Student: The target is the Sporulation initiation factor Spo0A C-terminal domain-containing protein from Eubacteriales: MSMTTILETLRPFGITRCYKGFPLTVYAIHLAVMEEDRLEEITEKIYRETADHFGCKWTAVERNLRTVVSRAWQVNPDLLCRMAGYPLTAAPTASEFIEIIASYIIRSRQTS

The starting antibody Fv is: VH: QVQLQESGPGLVKPSETLSLTCTVSGFSISDYRLHWVRQAPGKGLEWLGVIQRDGTKTYNTPFTSRLTISVDTSKNQFSLKLSSVTAADTAVYYCARQKLLGRFHWGQGTLVTVSS VL: EIVLTQSPDFQSVTPKEKVTITCRASQSVSTFLHWYQQKPDQSPKLLIKHASLLLSGIPSRFSGSGSGTDFTLTINSLEAEDAATYYCQQSYKWPLTFGQGTKLEIK

Folding the sequences together gives this model.
Amino acid sequence: MSMTTILETLRPFGITRCYKGFPLTVYAIHLAVMEEDRLEEITEKIYRETADHFGCKWTAVERNLRTVVSRAWQVNPDLLCRMAGYPLTAAPTASEFIEIIASYIIRSRQTS
Amino acid sequence: QVQLQESGPGLVKPSETLSLTCTVSGFSISDYRLHWVRQAPGKGLEWLGVIQRDGTKTYNTPFTSRLTISVDTSKNQFSLKLSSVTAADTAVYYCARQKLLGRFHWGQGTLVTVSS
Amino acid sequence: EIVLTQSPDFQSVTPKEKVTITCRASQSVSTFLHWYQQKPDQSPKLLIKHASLLLSGIPSRFSGSGSGTDFTLTINSLEAEDAATYYCQQSYKWPLTFGQGTKLEIK
């Protein structure tokens, strides 16, 4: 899957290449785009694999994603709700966020 | 693995309160939206309501005066109370957690019969 | 409230034939329309999410299409195990709503 698509999807949330955790975030979303069922076992199938790829602890990946979610919710909650297809009354979990972004990307490819 | 199991009385008398509990395993209920859906025998699915992570509740319009959904995070359980039941409330009741974007993880369902 | 109307309510179908089920929403739901299969005495099973995305493990004979208000579930070559009731469900606005269901039987 093109990493450029993930980059463009994250830009409206203020999550860009200048953000330190950006590579971890993009890779985690990439794994979900390639195989959405990874979200059923997010620690083993997304966090640990992302951590192994970047040579860090999986808990750092999880913390990075929670920070990204908080920023996305602050910067553009309306867009996040529209992408989710449900009213969100609070910031989603890291797992929900990855699902929202990955499913949005997958849907965007099928409507072209 | 994610599991949801409904429990409660299979028989409820008219005008009484139907009370069900959903016990879950494999996830923390505080991280998900929790739903109740029912299906009268031979009929379609009817969404009853949801409780959000933050405790915000939304009930389907016909049930706003009779329905209460609640959560007990310490027991990993959530529950349904439907007051003033009639025979029309006879149904299989399902609990579900919602993954965003339309994916429900359903319980196996429990039949509740409203009869004298 | 968004009303979903399915067509037909019931259909008896010969194996290997193509089956088409429609779902019409009373207002636009964009692509936030999902299809479930329910066999007797079972919980509903999600087949297709977001109008056209087939879930892993679902046979490729199932497909979905549409956006806005008009949606279609297609089974290209019906098999005996496909006898079930099919529901559409929208996730665009609260309250969440289901179509009334389409029951498929095998001749």
């Amino acid at each position: 899957m093109s990493m450029t698509t993930i980059l463009e999807t994250l830009r409206p949330f203020g999550i860009t290449r200048c953000y330190k955790g950006f590579p971890l975030t993009v890779y985690a979303i990439h794994l979900a785009v390639m195989e959405e069922d990874r979200l059923e076992e997010i620690t083993e199938k997304i966090y640990r694999e992302t951590a192994d790829h970047f040579g860090c602890k999986w808990t750092a990946v999880e913390r990075n994603l929670r920070t990204v979610v908080s920023r996305a919710w602050q910067v553009n909650p309306d867009l996040l709700c529209r992408m989710a297809g449900y009213p969100l009354t609070a910031a989603p979990t890291a797992s929900e966020f990855i699902e929202i972004i990955a499913s949005y990307i997958i849907r965007s490819r099928q409507t072209s | 693995q994610v599991q949801l199991q409904e429990s409660g009385p299979g028989l409820v008398k008219p005008s009484e309160t139907l009370s069900l509990t959903c016990t879950v395993s494999g996830f923390s209920i505080s991280d998900y939206r929790l739903h109740w859906v029912r299906q009268a025998p031979g009929k379609g699915l009817e969404w009853l309501g949801v409780i959000q992570r933050d405790g915000t509740k939304t009930y389907n319009t016909p049930f706003t005066s009779r329905l209460t959904i609640s959560v007990d995070t310490s027991k990993n359980q959530f529950s349904l109370k439907l007051s003033s039941v009639t025979a029309a409330d006879t149904a299989v009741y399902y609990c579900a957690r919602q993954k965003l974007l339309g994916r429900f993880h359903w319980g196996q369902g429990t039949l509740v019969t409203v009869s004298s | 409230e968004i009303v979903l109307t399915q067509s037909p309510d019931f259909q008896s179908v010969t194996p290997k034939e193509k089956v088409t089920i429609t779902c019409r929403a009373s207002q636009s739901v964009s692509t936030f329309l999902h299809w479930y299969q329910q066999k007797p005495d079972q919980s509903p099973k999600l087949l297709i999410k977001h109008a056209s995305l087939l879930l892993s493990g679902i046979p490729s004979r199932f497909s979905g299409s549409g956006s806005g208000t008009d949606f279609t579930l297609t089974i290209n070559s019906l098999e005996a195990e496909d006898a079930a009731t099919y529901y559409c469900q929208q996730s665009y606005k609260w309250p969440l709503t289901f179509g009334q269901g389409t029951k498929l039987e095998i001749k």

How does it sit?

Tutor: It has no reliable pose. All structures and binding outcomes here are computed, not measured. Numbering is sequential along each chain; H: and L: mark the heavy and light chains, and unprefixed residues are the target's.

Student: Is H:L101T with L:L53S an improvement or a regression?

Tutor: A predicted regression. Both CDR leucines become small and polar, but neither design docks convincingly, so contacts cannot say why.

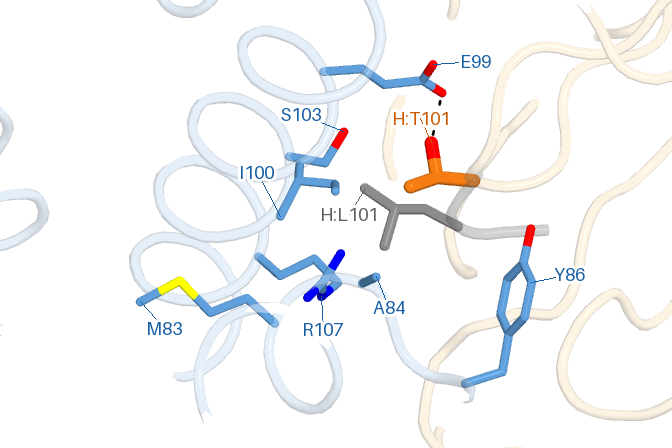
H:L101T near Y86, E99 and I100, with the old side chain gray, the new orange and target residues blue. The close-ups each come from a single predicted structure, whose polar contacts are dashed; only those that persist from model to model count as bonds in the text.

Student: Which way would binding move with L:S91T and L:Y92N?

Tutor: Upward, by prediction, making this the current lead. A pose emerges, with CDR-L3's L:T91 against Y86 and L:N92 grazing G85 and Y86. Threonine's extra methyl may suit the ring, though either mutation could be responsible.

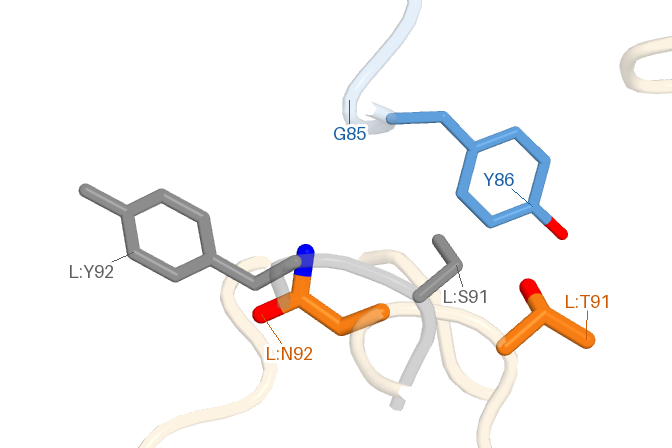
L:S91T and L:Y92N beside G85 and Y86.

Student: Is H:L101G tolerated without losing affinity?

Tutor: No, predicted affinity falls. This CDR-H3 leucine rests against A84, Y86 and E99, its backbone hydrogen-bonding to E99. Glycine merely brushes E99, so this lead apparently needs those contacts.

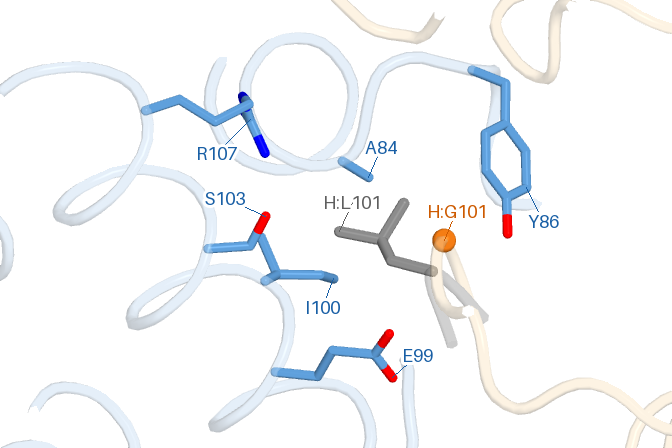
H:L101G near A84, Y86 and E99.

Student: Does L:F32N enhance binding?

Tutor: No, modelled binding is about unaltered, and the lead stays. Asparagine keeps the ring's G85 contact but loses A84 and R107. New interactions, including a salt bridge from H:R33 to E96, may compensate.

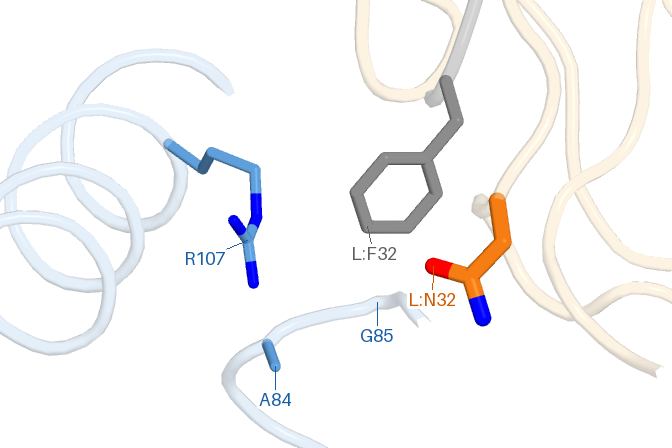
L:F32N beside A84, G85 and R107.

Student: Would H:R53M, L:T31W, L:L53H and L:L55H together outcompete the current lead?

Tutor: No, they are expected to lose badly. H:R53's salt bridge to E96 and L:L53's packing against Q110 go, and no dependable pose remains to apportion blame.

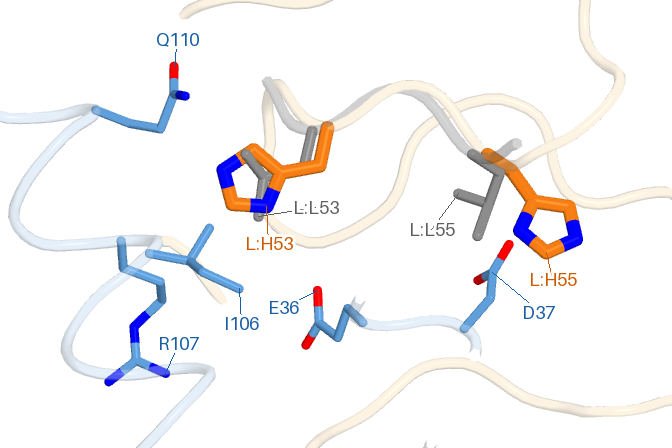
L:L53H and L:L55H laid onto the earlier pose, near E36, I106 and Q110.

Student: Are H:D31H, H:R53H, H:K99F and H:L101G jointly beneficial, detrimental or neutral?

Tutor: Detrimental, in the prediction. The pose shifts, with H:H31 hydrogen-bonding to E62 and H:F99 meeting E40. That seemingly cannot repay losing H:R53's bridge to E96, H:K99's bond to S95 and H:L101's packing.

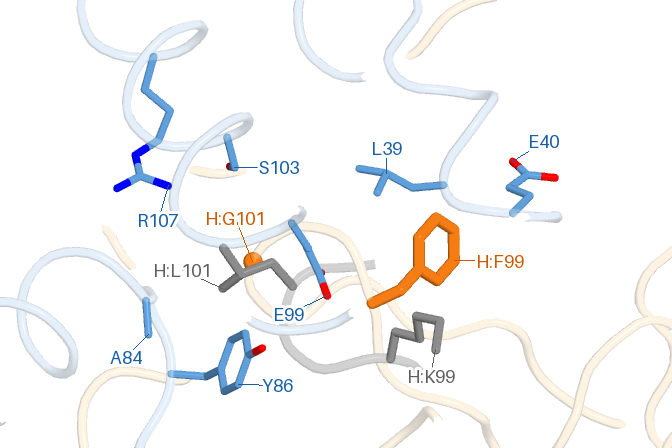
H:L101G and H:K99F near E40, Y86 and E99.

Student: Does L:W94L improve binding or set it back?

Tutor: It improves predicted binding and is carried forward. Tryptophan has no lasting contact, whereas the smaller leucine lies against Y86 and P87, probably fitting their rings better. Meanwhile H:Q52 gains a hydrogen bond to Y86, and H:L101 leaves that residue.

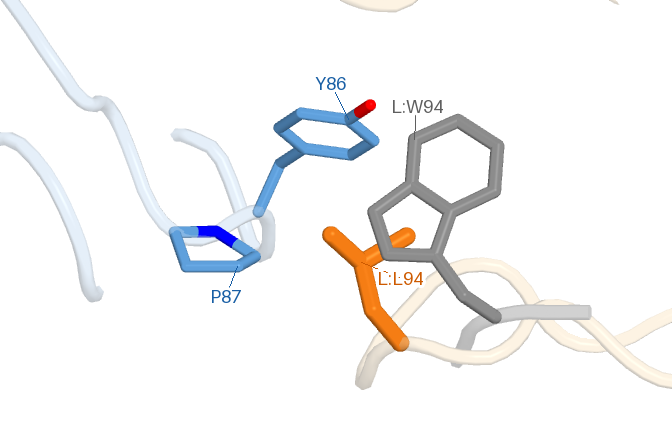
L:W94L beside Y86 and P87.

Student: Where would H:K99L, H:L101E, L:T91P and L:L94N take binding?

Tutor: Sharply downward, by prediction, with no trustworthy pose. Plausibly, glutamate repels E99, proline distorts CDR-L3, and asparagine forfeits leucine's fit against Y86 and P87, but these effects are not separated.

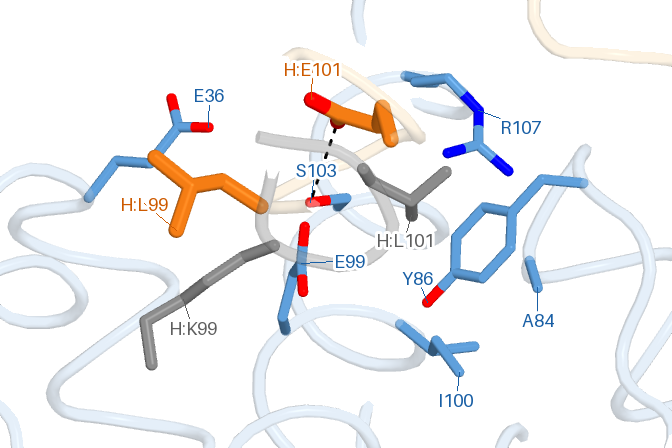
H:L101E and H:K99L near A84, E99 and I100.

Student: Can the current lead tolerate H:Y32F, H:Q98L, H:L101G and L:S30E?

Tutor: Yes, and computed affinity rises greatly, so all four are kept. H:L98 puts a nonpolar surface against Y86, where glutamine had no stable contact. H:G101 only skims the target, and neither H:F32 nor L:E30 engages it. CDR-H2 gains contacts with P87 and T89. Since glycine alone hurt earlier, its effect seems to depend on context; no single mutation earns the credit.

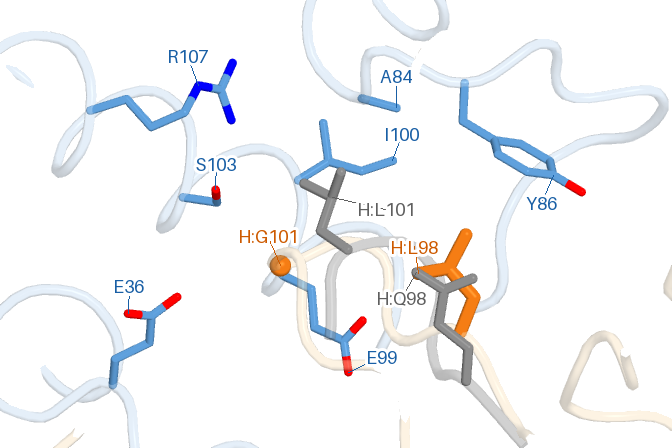
H:L101G and H:Q98L near Y86, E99 and S103.

Student: Do H:R53Y and H:K99F strengthen binding?

Tutor: No, modelled binding weakens. The rings touch T93 and E40 respectively, but H:R53's hydrogen bond to the A91 backbone and H:K99's salt bridges to E40 and E99 vanish. That acidic patch probably prefers a cation.

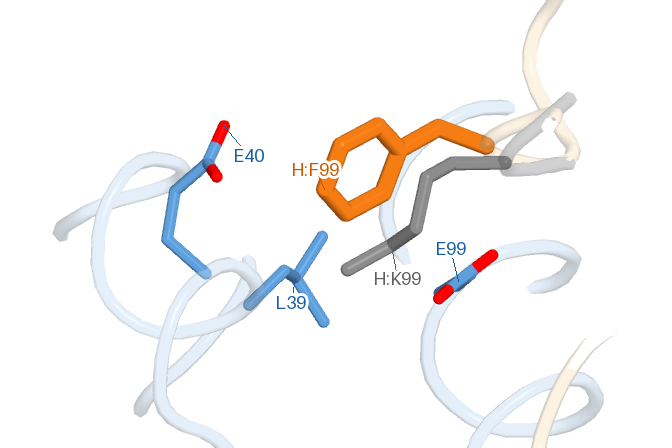
H:K99F beside L39, E40 and E99.

Student: Would H:R103L, L:F32R, L:L53I and L:S56T beat the current lead?

Tutor: No, they are predicted to lose heavily. H:R103's bridges to D37 and E40 disappear, as does L:S56's hydrogen bond to D37. L:R32 bonds to R82's backbone but brings like charges together, while L:I53 retains contact with Q110. Poorer charge matching is a likely cause.

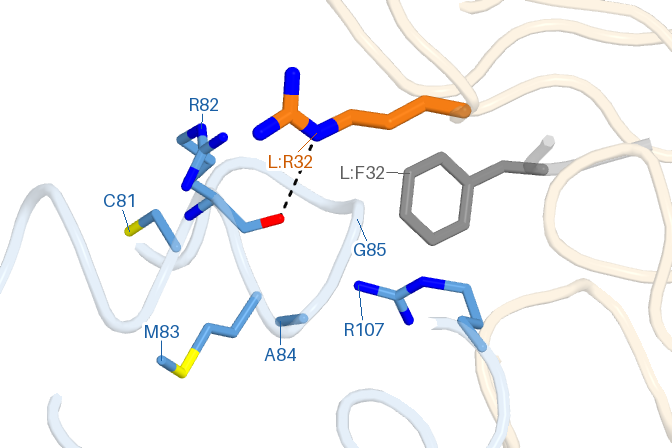
L:F32R near R82, G85 and R107.

Student: Which label fits H:Q52R, H:R103L, L:F32N and L:L94W?

Tutor: Detrimental, as modelled. In a shifted pose, H:R52 bridges to E96 instead of holding Y86, P87 and T89. H:R103's bridges go and L:N32 touches only G85, though L:W94 still meets P87. The new bridge apparently cannot cover the losses.

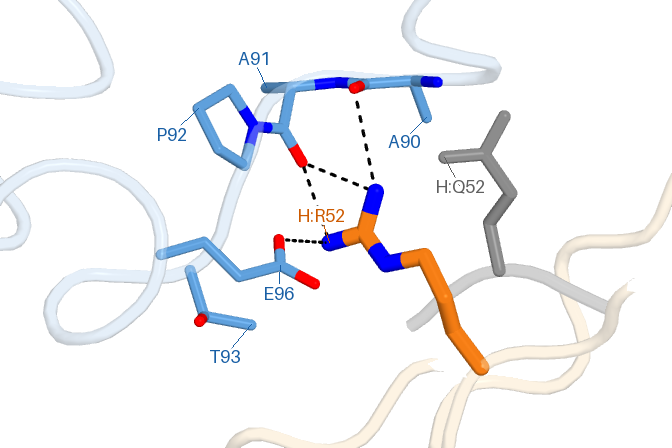
H:Q52R near A91 and E96, with the old binder laid onto the new pose.

Student: Is L:F32N with L:K93E a step forward or back?

Tutor: Back, by prediction. The ring's A84 and R107 contacts go, L:E93 just grazes P87, and H:R103 loses its D37 bridge. L:F32N was neutral earlier, so the charge reversal or the changed lead may matter.

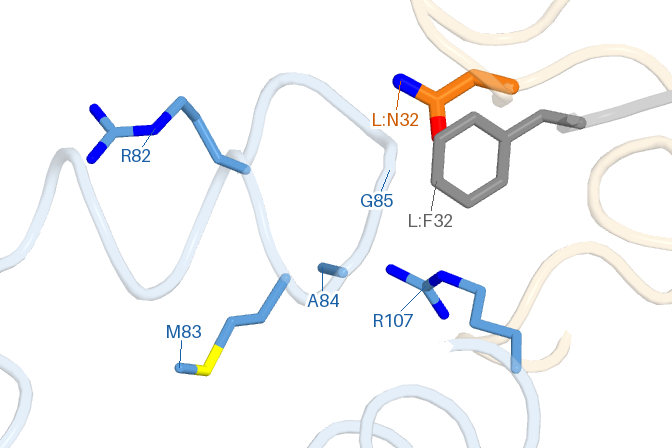
L:F32N near A84, G85 and R107.

Student: Suppose the current lead acquires H:L100T and L:F32N. Where does binding go?

Tutor: It is expected to drop. Threonine keeps I100 and the backbone bond to E99, and meets A84, but lacks leucine's reach to Y86 and E96. L:N32 again covers less surface, so both may contribute.

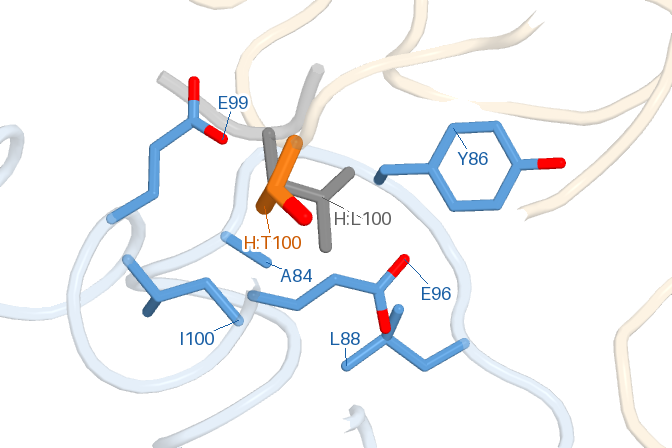
H:L100T near Y86, E96 and I100.

Student: Is H:L100T with L:K93E tolerated?

Tutor: No, much predicted affinity is lost. In this round threonine lies only against E99, without the backbone bond, suggesting that leucine's hydrophobic bulk anchors the loop. Neither L:K93 nor L:E93 holds a contact, leaving that mutation's role unexplained.

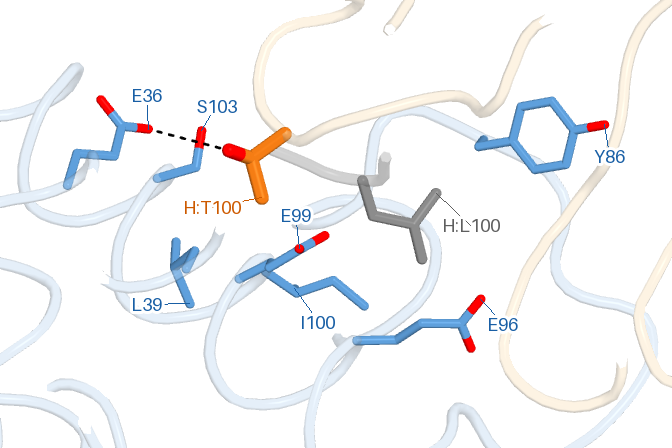
H:L100T near Y86, E99 and I100.

Student: Do H:H105Y, L:K49R, L:N92T and L:L94Y enhance binding?

Tutor: No, computed binding falls steeply. H:Y105, L:R49 and L:Y94 preserve contacts with E40, E36 and P87 respectively. However, L:N92's hydrogen bond to the G85 backbone and H:Q52's to the P87 backbone go, which may only partly explain so large a drop.

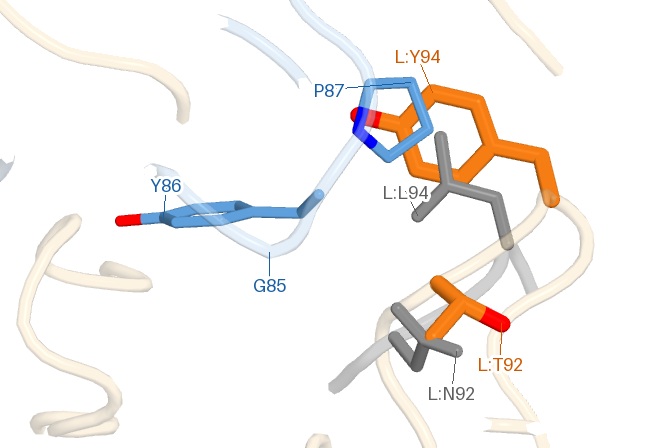
L:N92T and L:L94Y beside G85, Y86 and P87.

Student: Would H:H35V, H:K99R, H:R103T and L:L53T outcompete the current lead?

Tutor: No, they are predicted to trail far behind. H:R99 keeps both salt bridges, but H:T103 makes none, plausibly a major cost. H:V35 also loses a faint Y86 contact, and L:T53 gives up I106 while hydrogen-bonding to Q110.

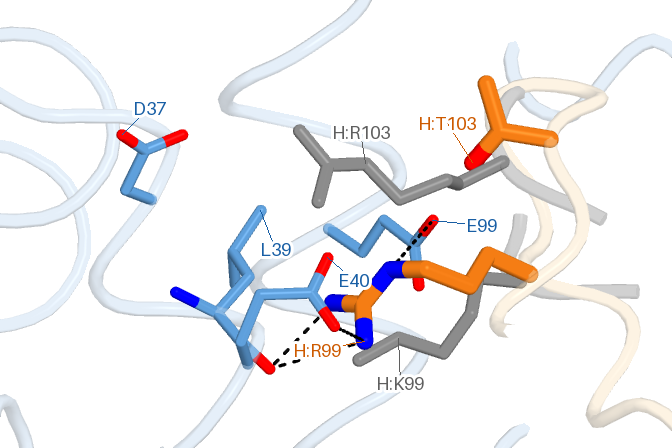
H:K99R and H:R103T near D37, E40 and E99.

Student: Which design is best overall?

Tutor: The one carrying H:Y32F, H:Q98L, H:L101G, L:S30E, L:S91T, L:Y92N and L:W94L, with a confidently modelled interface and far better predicted binding than the start: VH: QVQLQESGPGLVKPSETLSLTCTVSGFSISDFRLHWVRQAPGKGLEWLGVIQRDGTKTYNTPFTSRLTISVDTSKNQFSLKLSSVTAADTAVYYCARLKLGGRFHWGQGTLVTVSS VL: EIVLTQSPDFQSVTPKEKVTITCRASQSVETFLHWYQQKPDQSPKLLIKHASLLLSGIPSRFSGSGSGTDFTLTINSLEAEDAATYYCQQTNKLPLTFGQGTKLEIK

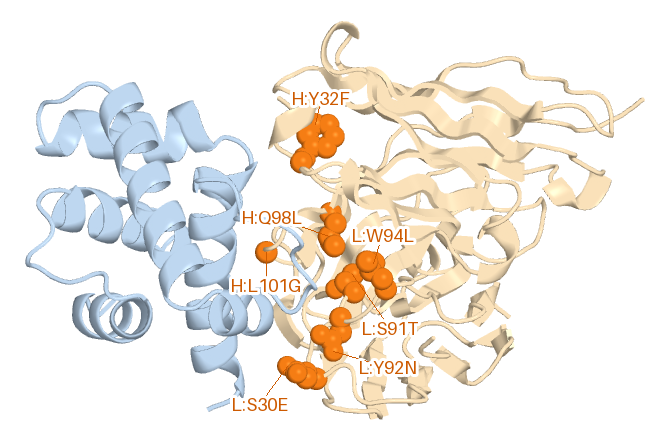
The final complex, with the target pale blue, the binder pale orange and changed side chains as orange spheres.

Student: What does this target want from a binder?

Tutor: The predictions favor leucines around Y86, P87 and I100, supplied by H:L98, H:L100 and L:L94, with L:F32 and L:L53 extending the packing toward R107 and Q110.

They favor cations facing the acidic residues: H:K99 at E40 and E99, H:R103 at D37 and E40, H:R33 at E96, and L:K49 at E36. Polar H:Q52, H:R53 and L:N92 hydrogen-bond to the backbone of the target loop from G85 to A91.

They disfavor removing the CDR-H3 cations, shortening H:L100, placing bulky aromatics at L:94 or putting positive charge beside R82. Most of those warnings come from combined mutations, so each remains an inference.